The target is a bacterial DUF6129 domain-containing protein, possibly a single domain of it: MITPERIDQIVTIVERAGLNLQTLSALREALPDLHFTQCMDDDLGEQSPVRSGSGFNLYLVEGTSGHCLQLTRNLELATGVLLAEVDPNSDGDR

The starting design is a 90-residue minibinder: NPKRRPGRRPVMIYDAPEIGLRANILWDPEEREFYAGVYEEYAEVVGEPEIEYRDLDEENYEVRLRVTVRRRGRTETYNVIIKVPKKLAQ

Predicted starting complex, target first:
Amino acid sequence: MITPERIDQIVTIVERAGLNLQTLSALREALPDLHFTQCMDDDLGEQSPVRSGSGFNLYLVEGTSGHCLQLTRNLELATGVLLAEVDPNSDGDR
Amino acid sequence: NPKRRPGRRPVMIYDAPEIGLRANILWDPEEREFYAGVYEEYAEVVGEPEIEYRDLDEENYEVRLRVTVRRRGRTETYNVIIKVPKKLAQ
Repeated sequence: MITPERIDQIVTIVERAGLNLQTLSALREALPDLHFTQCMDDDLGEQSPVRSGSGFNLYLVEGTSGHCLQLTRNLELATGVLLAEVDPNSDGDR
Repeated sequence: NPKRRPGRRPVMIYDAPEIGLRANILWDPEEREFYAGVYEEYAEVVGEPEIEYRDLDEENYEVRLRVTVRRRGRTETYNVIIKVPKKLAQ
């Protein structure tokens, strides 16, 4: 179950380490019962994040079936977190 | 850098961590088309993802997504079939 305290923990980790593959691995180790995935925020259209941090937005997801997830704002339904990179010049550092 | 497209909404997220593939399936109600934002963890995405849809039944669309990637000089194609409720793509 995702709680506000766990969301705070996730935000703290991402703000300290940045949004990258190493950070996702650390999140998975720290919170192994949650699903973590990422995307570019531009891929989400007009959606309101649950939290915003420096350079990223945080959304909640729930599993539906197989590999499919849907965005949710309901903490009780959420099984994971989508971290979306916010960068006007995407891929600029890669 | 592409700007956020107003009016497009995520309707489904396909997440296949075993191959590092993540696809955000978006619906554009003005164009009445699906789009995909694809992220691949282990490979370079080559070109634009191909996405199309058809009626599956009264409540669902069948969305087909084809993603071509290059990994260490080798090209691979993933073909993904996703059932999307029509209520999410109004």

Nothing here has been assayed: the structures and all effects on binding are a model's predictions.

The binder's first strand lies along the target, with its Ile13 and Asp15 forming backbone hydrogen bonds to target Leu69 and His67, respectively. Its second strand meets target Thr37, Cys39 and Asp43, and comes close to target Arg28. Each variant is compared with the baseline, the best design so far.

## Pro10 to Leu

Mutating Pro10 to Leu in the binder's first strand is predicted to improve binding, and this variant becomes the baseline. Proline rests against target Leu44, Gln47 and Leu71. In a shifted pose, leucine keeps the Leu71 contact and hydrogen-bonds through its backbone to Gln47, while binder Ile82 reaches target Cys68. Unlike proline, leucine has a backbone NH and fits a strand well, which may explain the gain.

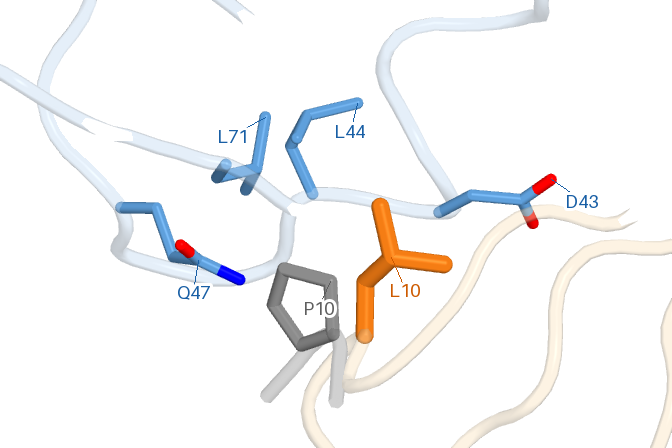
Pro10 to Leu, with the old side chain gray, the new one orange, and target Asp43, Leu44, Gln47 and Leu71 blue. Dashes in these pictures mark polar contacts in a single prediction; the text follows the consensus of the predictions, so the two can differ.

## Pro6 to Lys

Changing binder Pro6 to Lys leaves predicted binding about the same, so the baseline stands. Neither residue makes lasting contact with the target from this loop.

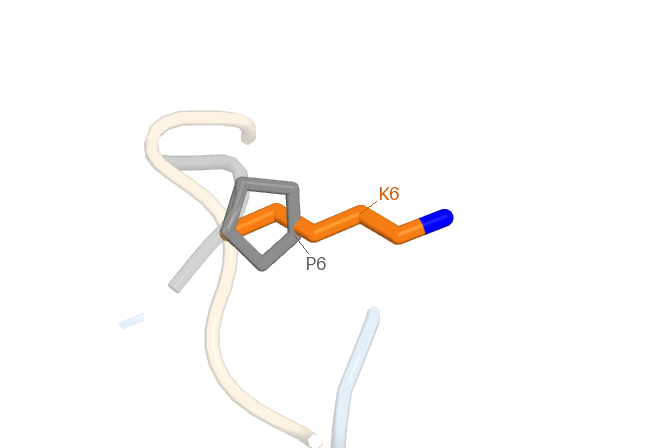
Pro6 to Lys, with the old binder overlaid on the new pose and no target residue nearby.

## Arg5 to Gln

With binder Arg5 changed to Gln, the variant comes out level in the prediction and is not kept. The mutation removes a positive charge from the same loop, but neither side chain holds on to the target.

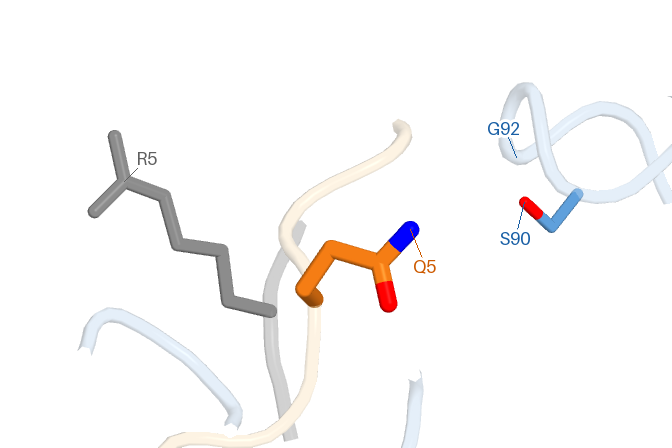
Arg5 to Gln in overlay, with target Ser90 and Gly92.

## Tyr14 to Asn

The variant taking binder Tyr14 to Asn is expected to be a weaker binder and is dropped. The tyrosine, on the first strand, lies against target His67, whereas the smaller asparagine only grazes His67 and Cys68. Binder Ala16 and Glu18 also lose their contacts with His67, suggesting that the ring helps organize this patch. A new salt bridge from binder Arg4 to target Asp41 apparently cannot compensate.

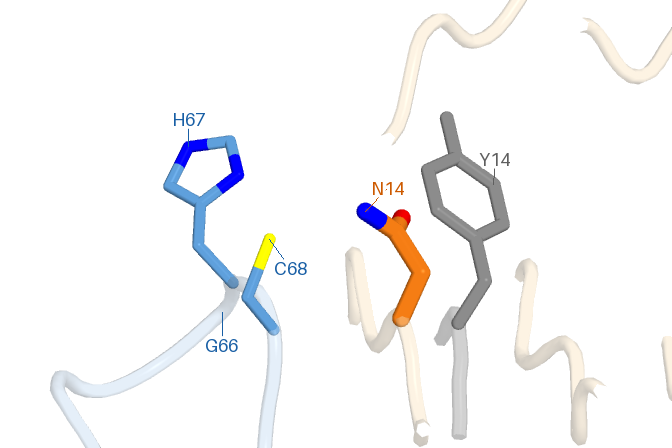
Tyr14 to Asn, beside target Gly66, His67 and Cys68.

## Asp15 to Asn

Changing the next binder residue, Asp15, to Asn is disfavored by the calculation, and aspartate stays. Both residues pair with the backbone of target His67, but asparagine loses a second hydrogen bond from its own backbone to that histidine. The side chains are similar in shape, so the negative charge may matter, though the contacts do not establish this.

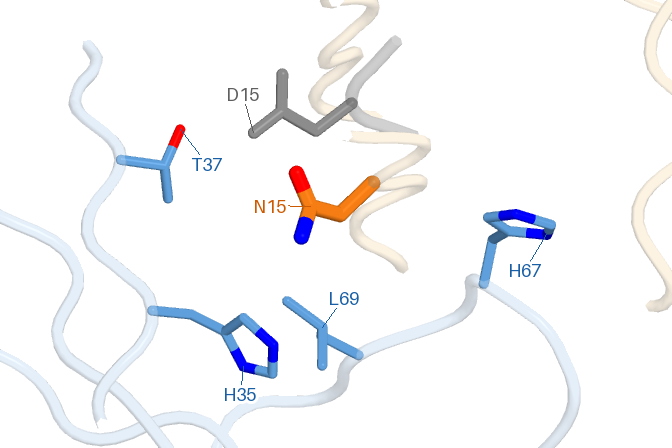
Asp15 to Asn, with target His35, Thr37, His67 and Leu69.

## Arg5 to Glu

Mutating binder Arg5 to Glu has little predicted effect, and the baseline is unchanged. The charge is reversed, but this loop position still has no stable partner on the target.

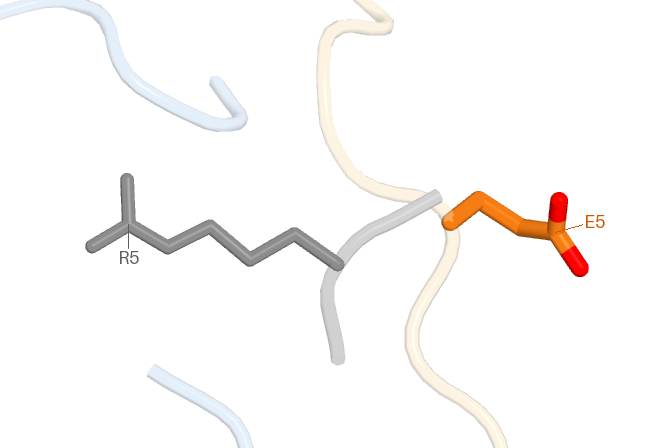
Arg5 to Glu in overlay, with no target residue close enough to draw.

## Arg5 to Ala

The calculation is indifferent to changing binder Arg5 to Ala, so arginine remains. Alanine also makes no persistent target contact. With neutral, acidic and small replacements all tolerated, this side chain seems to contribute little.

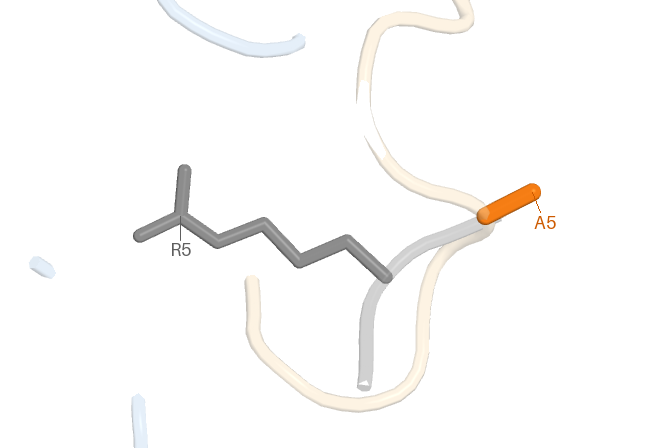
Arg5 to Ala in overlay, with no target residue in range.

## Arg22 to Tyr and Pro29 to Lys

Together, the binder mutations Arg22 to Tyr and Pro29 to Lys come out ahead in the prediction, and both enter the baseline. On the second strand, arginine only brushes target Thr37 and Gln38, while tyrosine settles against target Arg28. Binder Ile13 also gains contact with target Thr37.

An aromatic ring is plausibly a better neighbor for an arginine than another positive charge is. Binder position 29 sits in a loop and engages the target in neither form, but no variant separates the two mutations, so the credit belongs to the pair.

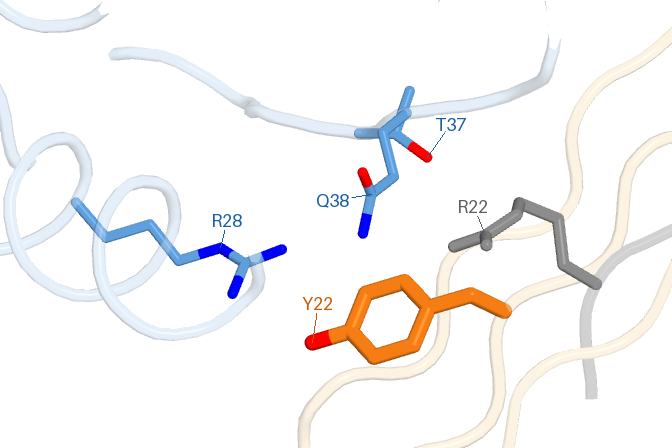
Arg22 to Tyr, with target Arg28, Thr37 and Gln38.

## Lys3 to Gly and Leu10 to Ser

Changing binder Lys3 to Gly and Leu10 to Ser is predicted to impair binding greatly, and neither is kept. In the current baseline, Leu10 pairs with the backbone of target Asp43. Serine instead touches target Leu44, the pose moves, and binder Ile13 and Tyr22 lose target Thr37 and Arg28, respectively. A small polar residue may anchor the strand less well. Binder position 3 has no lasting contact either way, but a more flexible loop could share the blame.

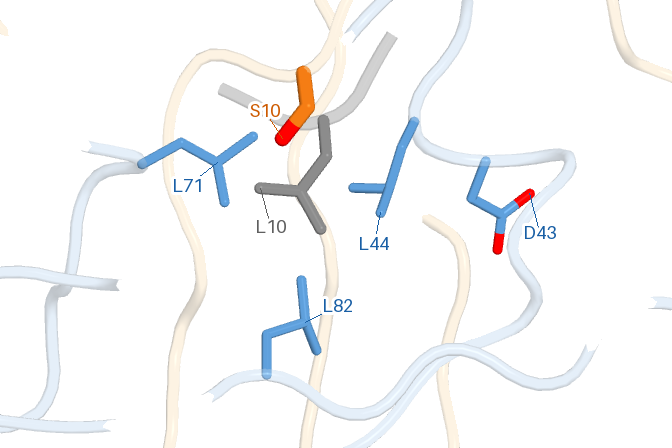
Leu10 to Ser, with target Asp43, Leu44, Leu71 and Leu82.

## Ile81 to Thr

Mutating Ile81 to Thr in the binder's sixth strand is favored by the calculation and is carried forward. Neither residue has a stable contact with the target. Binder Ile13 now also reaches target Leu82, so the effect may be indirect, but the contacts do not show how it arises.

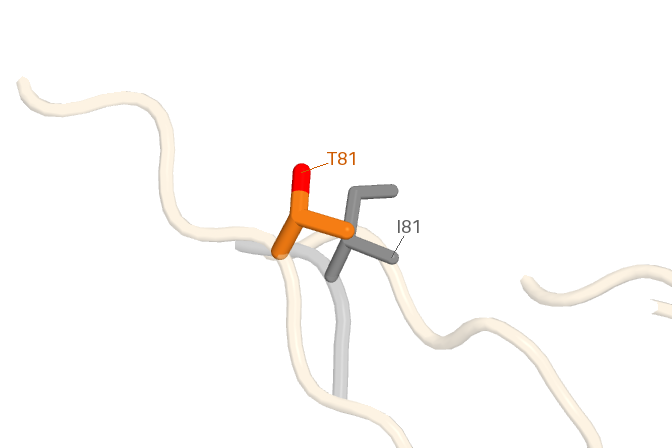
Ile81 to Thr, with no target residue near enough to show.

## Arg8 to Asn and Ile13 to Glu

With Arg8 changed to Asn and Ile13 to Glu, both on its first strand, the design is expected to be a much weaker binder and is discarded. In the baseline, Arg8 only skims target Asp42 and Asp43, while Ile13 nestles among target Thr37, Leu69 and Leu82. The variant cannot be placed reliably on the target at all. Putting a charge into that largely hydrophobic patch is the likely cause, although the mutations are not tested separately.

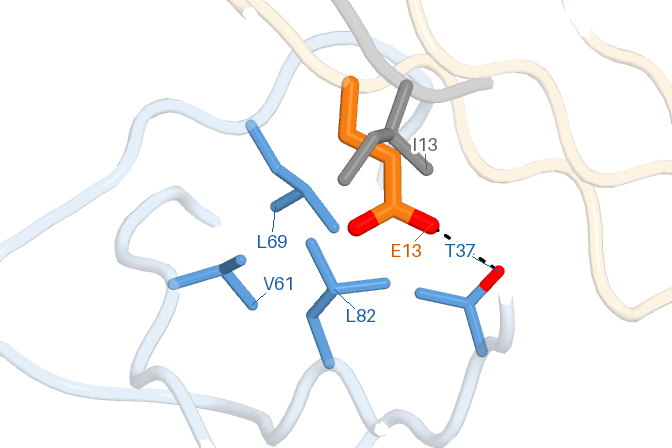
Ile13 to Glu, among target Thr37, Val61, Leu69 and Leu82.

## Arg9 to Val and Glu18 to Leu

The binder mutations Arg9 to Val and Glu18 to Leu come out far behind in the prediction, and the baseline holds. On the first strand, valine gives up only a glancing contact with target Asp43. In the following loop, glutamate rests against target His67 and hydrogen-bonds to it, and leucine does neither. The pose shifts, and binder Ile13 loses target Thr37 and Leu82. The missing polar contact is a reasonable suspect, but either mutation could contribute.

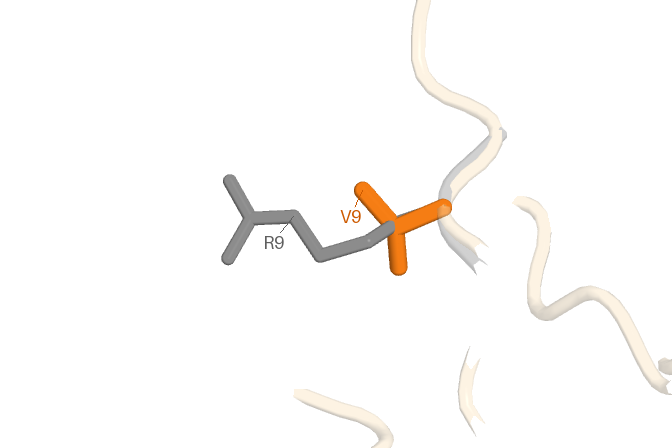
Arg9 to Val in overlay, with no target residue close by.

## Glu18 to Ala

On its own, changing binder Glu18 to Ala is predicted to impair binding severely, so glutamate stays. Alanine loses both the hydrogen bond and the packing with target His67, and binder Ile13 slips away from target Leu82. This position appears to need a side chain that can both reach the histidine and accept a hydrogen bond.

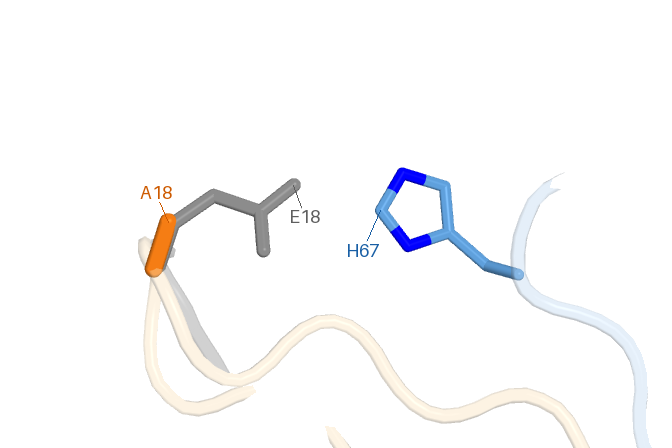
Glu18 to Ala, beside target His67.

## Leu26 to Tyr

Mutating binder Leu26 to Tyr roughly ties with the baseline in the prediction and is not adopted. Both side chains lean on target Asp43 from the second strand. Elsewhere, binder Leu10 gains target Cys39 while binder Ile13 loses target Leu82. There seems to be room for a ring here, but no clear benefit.

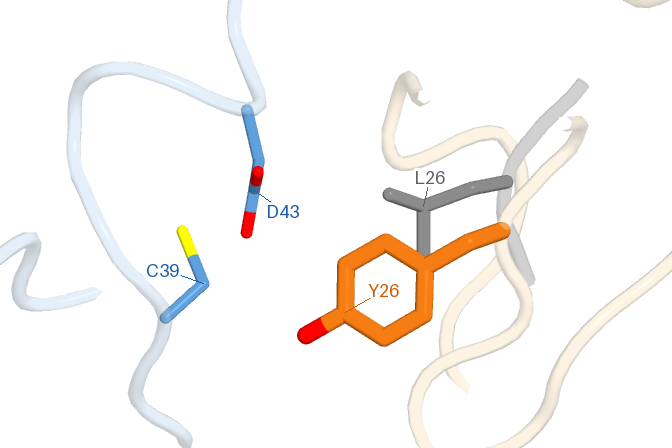
Leu26 to Tyr, with target Cys39 and Asp43.

## Ala16 to Ser

Changing Ala16 to Ser on the binder's first strand is strongly disfavored by the calculation, and alanine is retained. Both residues touch target His67, but binder Leu10 loses target Leu44 and binder Ile13 loses target Leu82. The added hydroxyl may fit poorly, though the contacts do not readily explain so large a penalty.

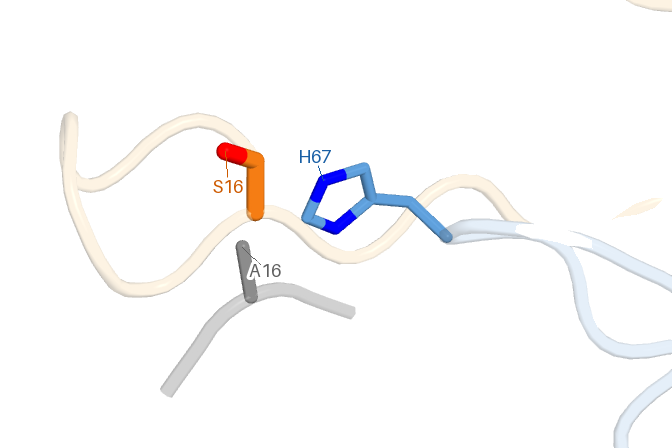
Ala16 to Ser, next to target His67.

## Val11 to Tyr and Tyr22 to Ile

The variant taking binder Val11 to Tyr and Tyr22 to Ile is expected to be a far weaker binder and is set aside. Position 11, on the first strand, only grazes target Gln70 in either form. Isoleucine at 22 loses the packing with target Arg28 and merely brushes target Thr37 and Gln38. As the pose moves, binder Leu10 and Asn24 lose their hydrogen bonds to the target backbone. This fits a useful role for the Tyr22 ring without isolating it.

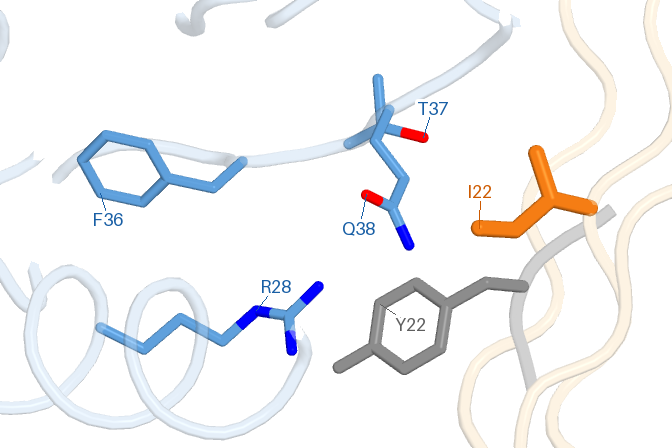
Tyr22 to Ile, with target Arg28, Phe36, Thr37 and Gln38.

## Leu88 to Ile

Changing Leu88 to Ile, in a loop near the binder's C-terminus, comes out far behind in the prediction and is not kept. Both isomers make only marginal contact with target Gln70. Binder Leu10 and Ile13 lose target Leu44 and Leu82, respectively, but the local contacts leave the size of the effect unexplained.

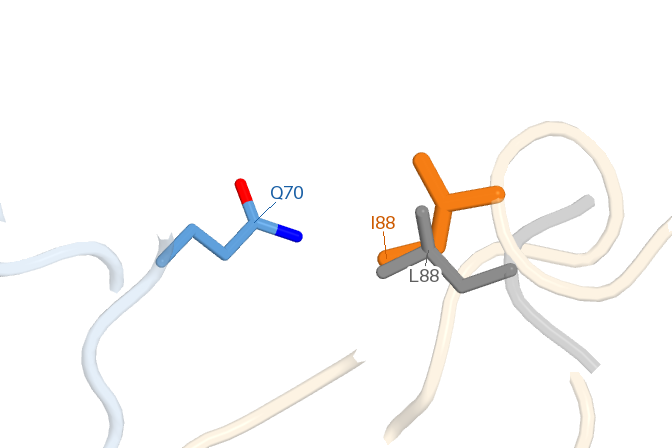
Leu88 to Ile, near target Gln70.

## The final design

The best design overall carries Pro10 to Leu, Arg22 to Tyr, Pro29 to Lys and Ile81 to Thr. It is expected to be a much stronger binder than the starting design, and its interface is predicted with confidence.

Its sequence is: NPKRRPGRRLVMIYDAPEIGLYANILWDKEEREFYAGVYEEYAEVVGEPEIEYRDLDEENYEVRLRVTVRRRGRTETYNVTIKVPKKLAQ

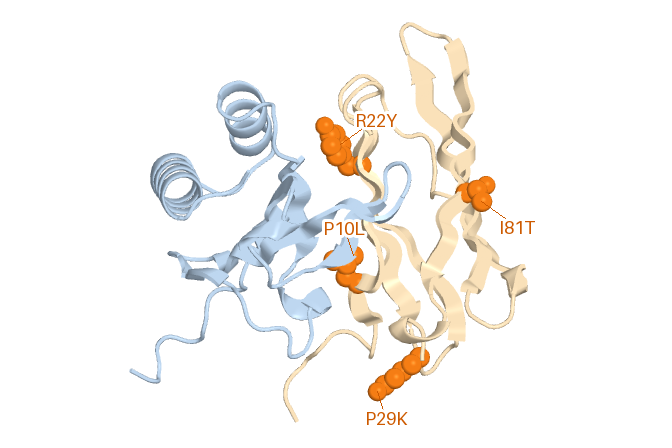
The final complex, with the target pale blue, the binder pale orange, and side chains that differ from the start as orange spheres.

## What this target wants

The predictions favor a binder strand that pairs its backbone with target Asp43, Leu69 and His67 through binder positions 10, 13 and 15. They prefer leucine to proline at 10, and a hydrophobic isoleucine at 13 against target Thr37, Leu69 and Leu82. Around target His67, they favor a binder with an aromatic ring at 14, aspartate at 15, a small nonpolar alanine at 16 and a hydrogen-bonding glutamate at 18.

On the binder's second strand, the favored designs set Tyr22 against target Arg28, while position 26 accepts leucine or tyrosine. Binder loop positions 5 and 6 tolerate the changes tried, yet Thr81 and Leu88 are preferred despite having little or no target contact.

The calculations argue against disturbing the residues around target His67, even subtly. On the less direct evidence of paired mutations, they also disfavor a charge at binder position 13, a small polar residue at 10 and loss of the ring at 22.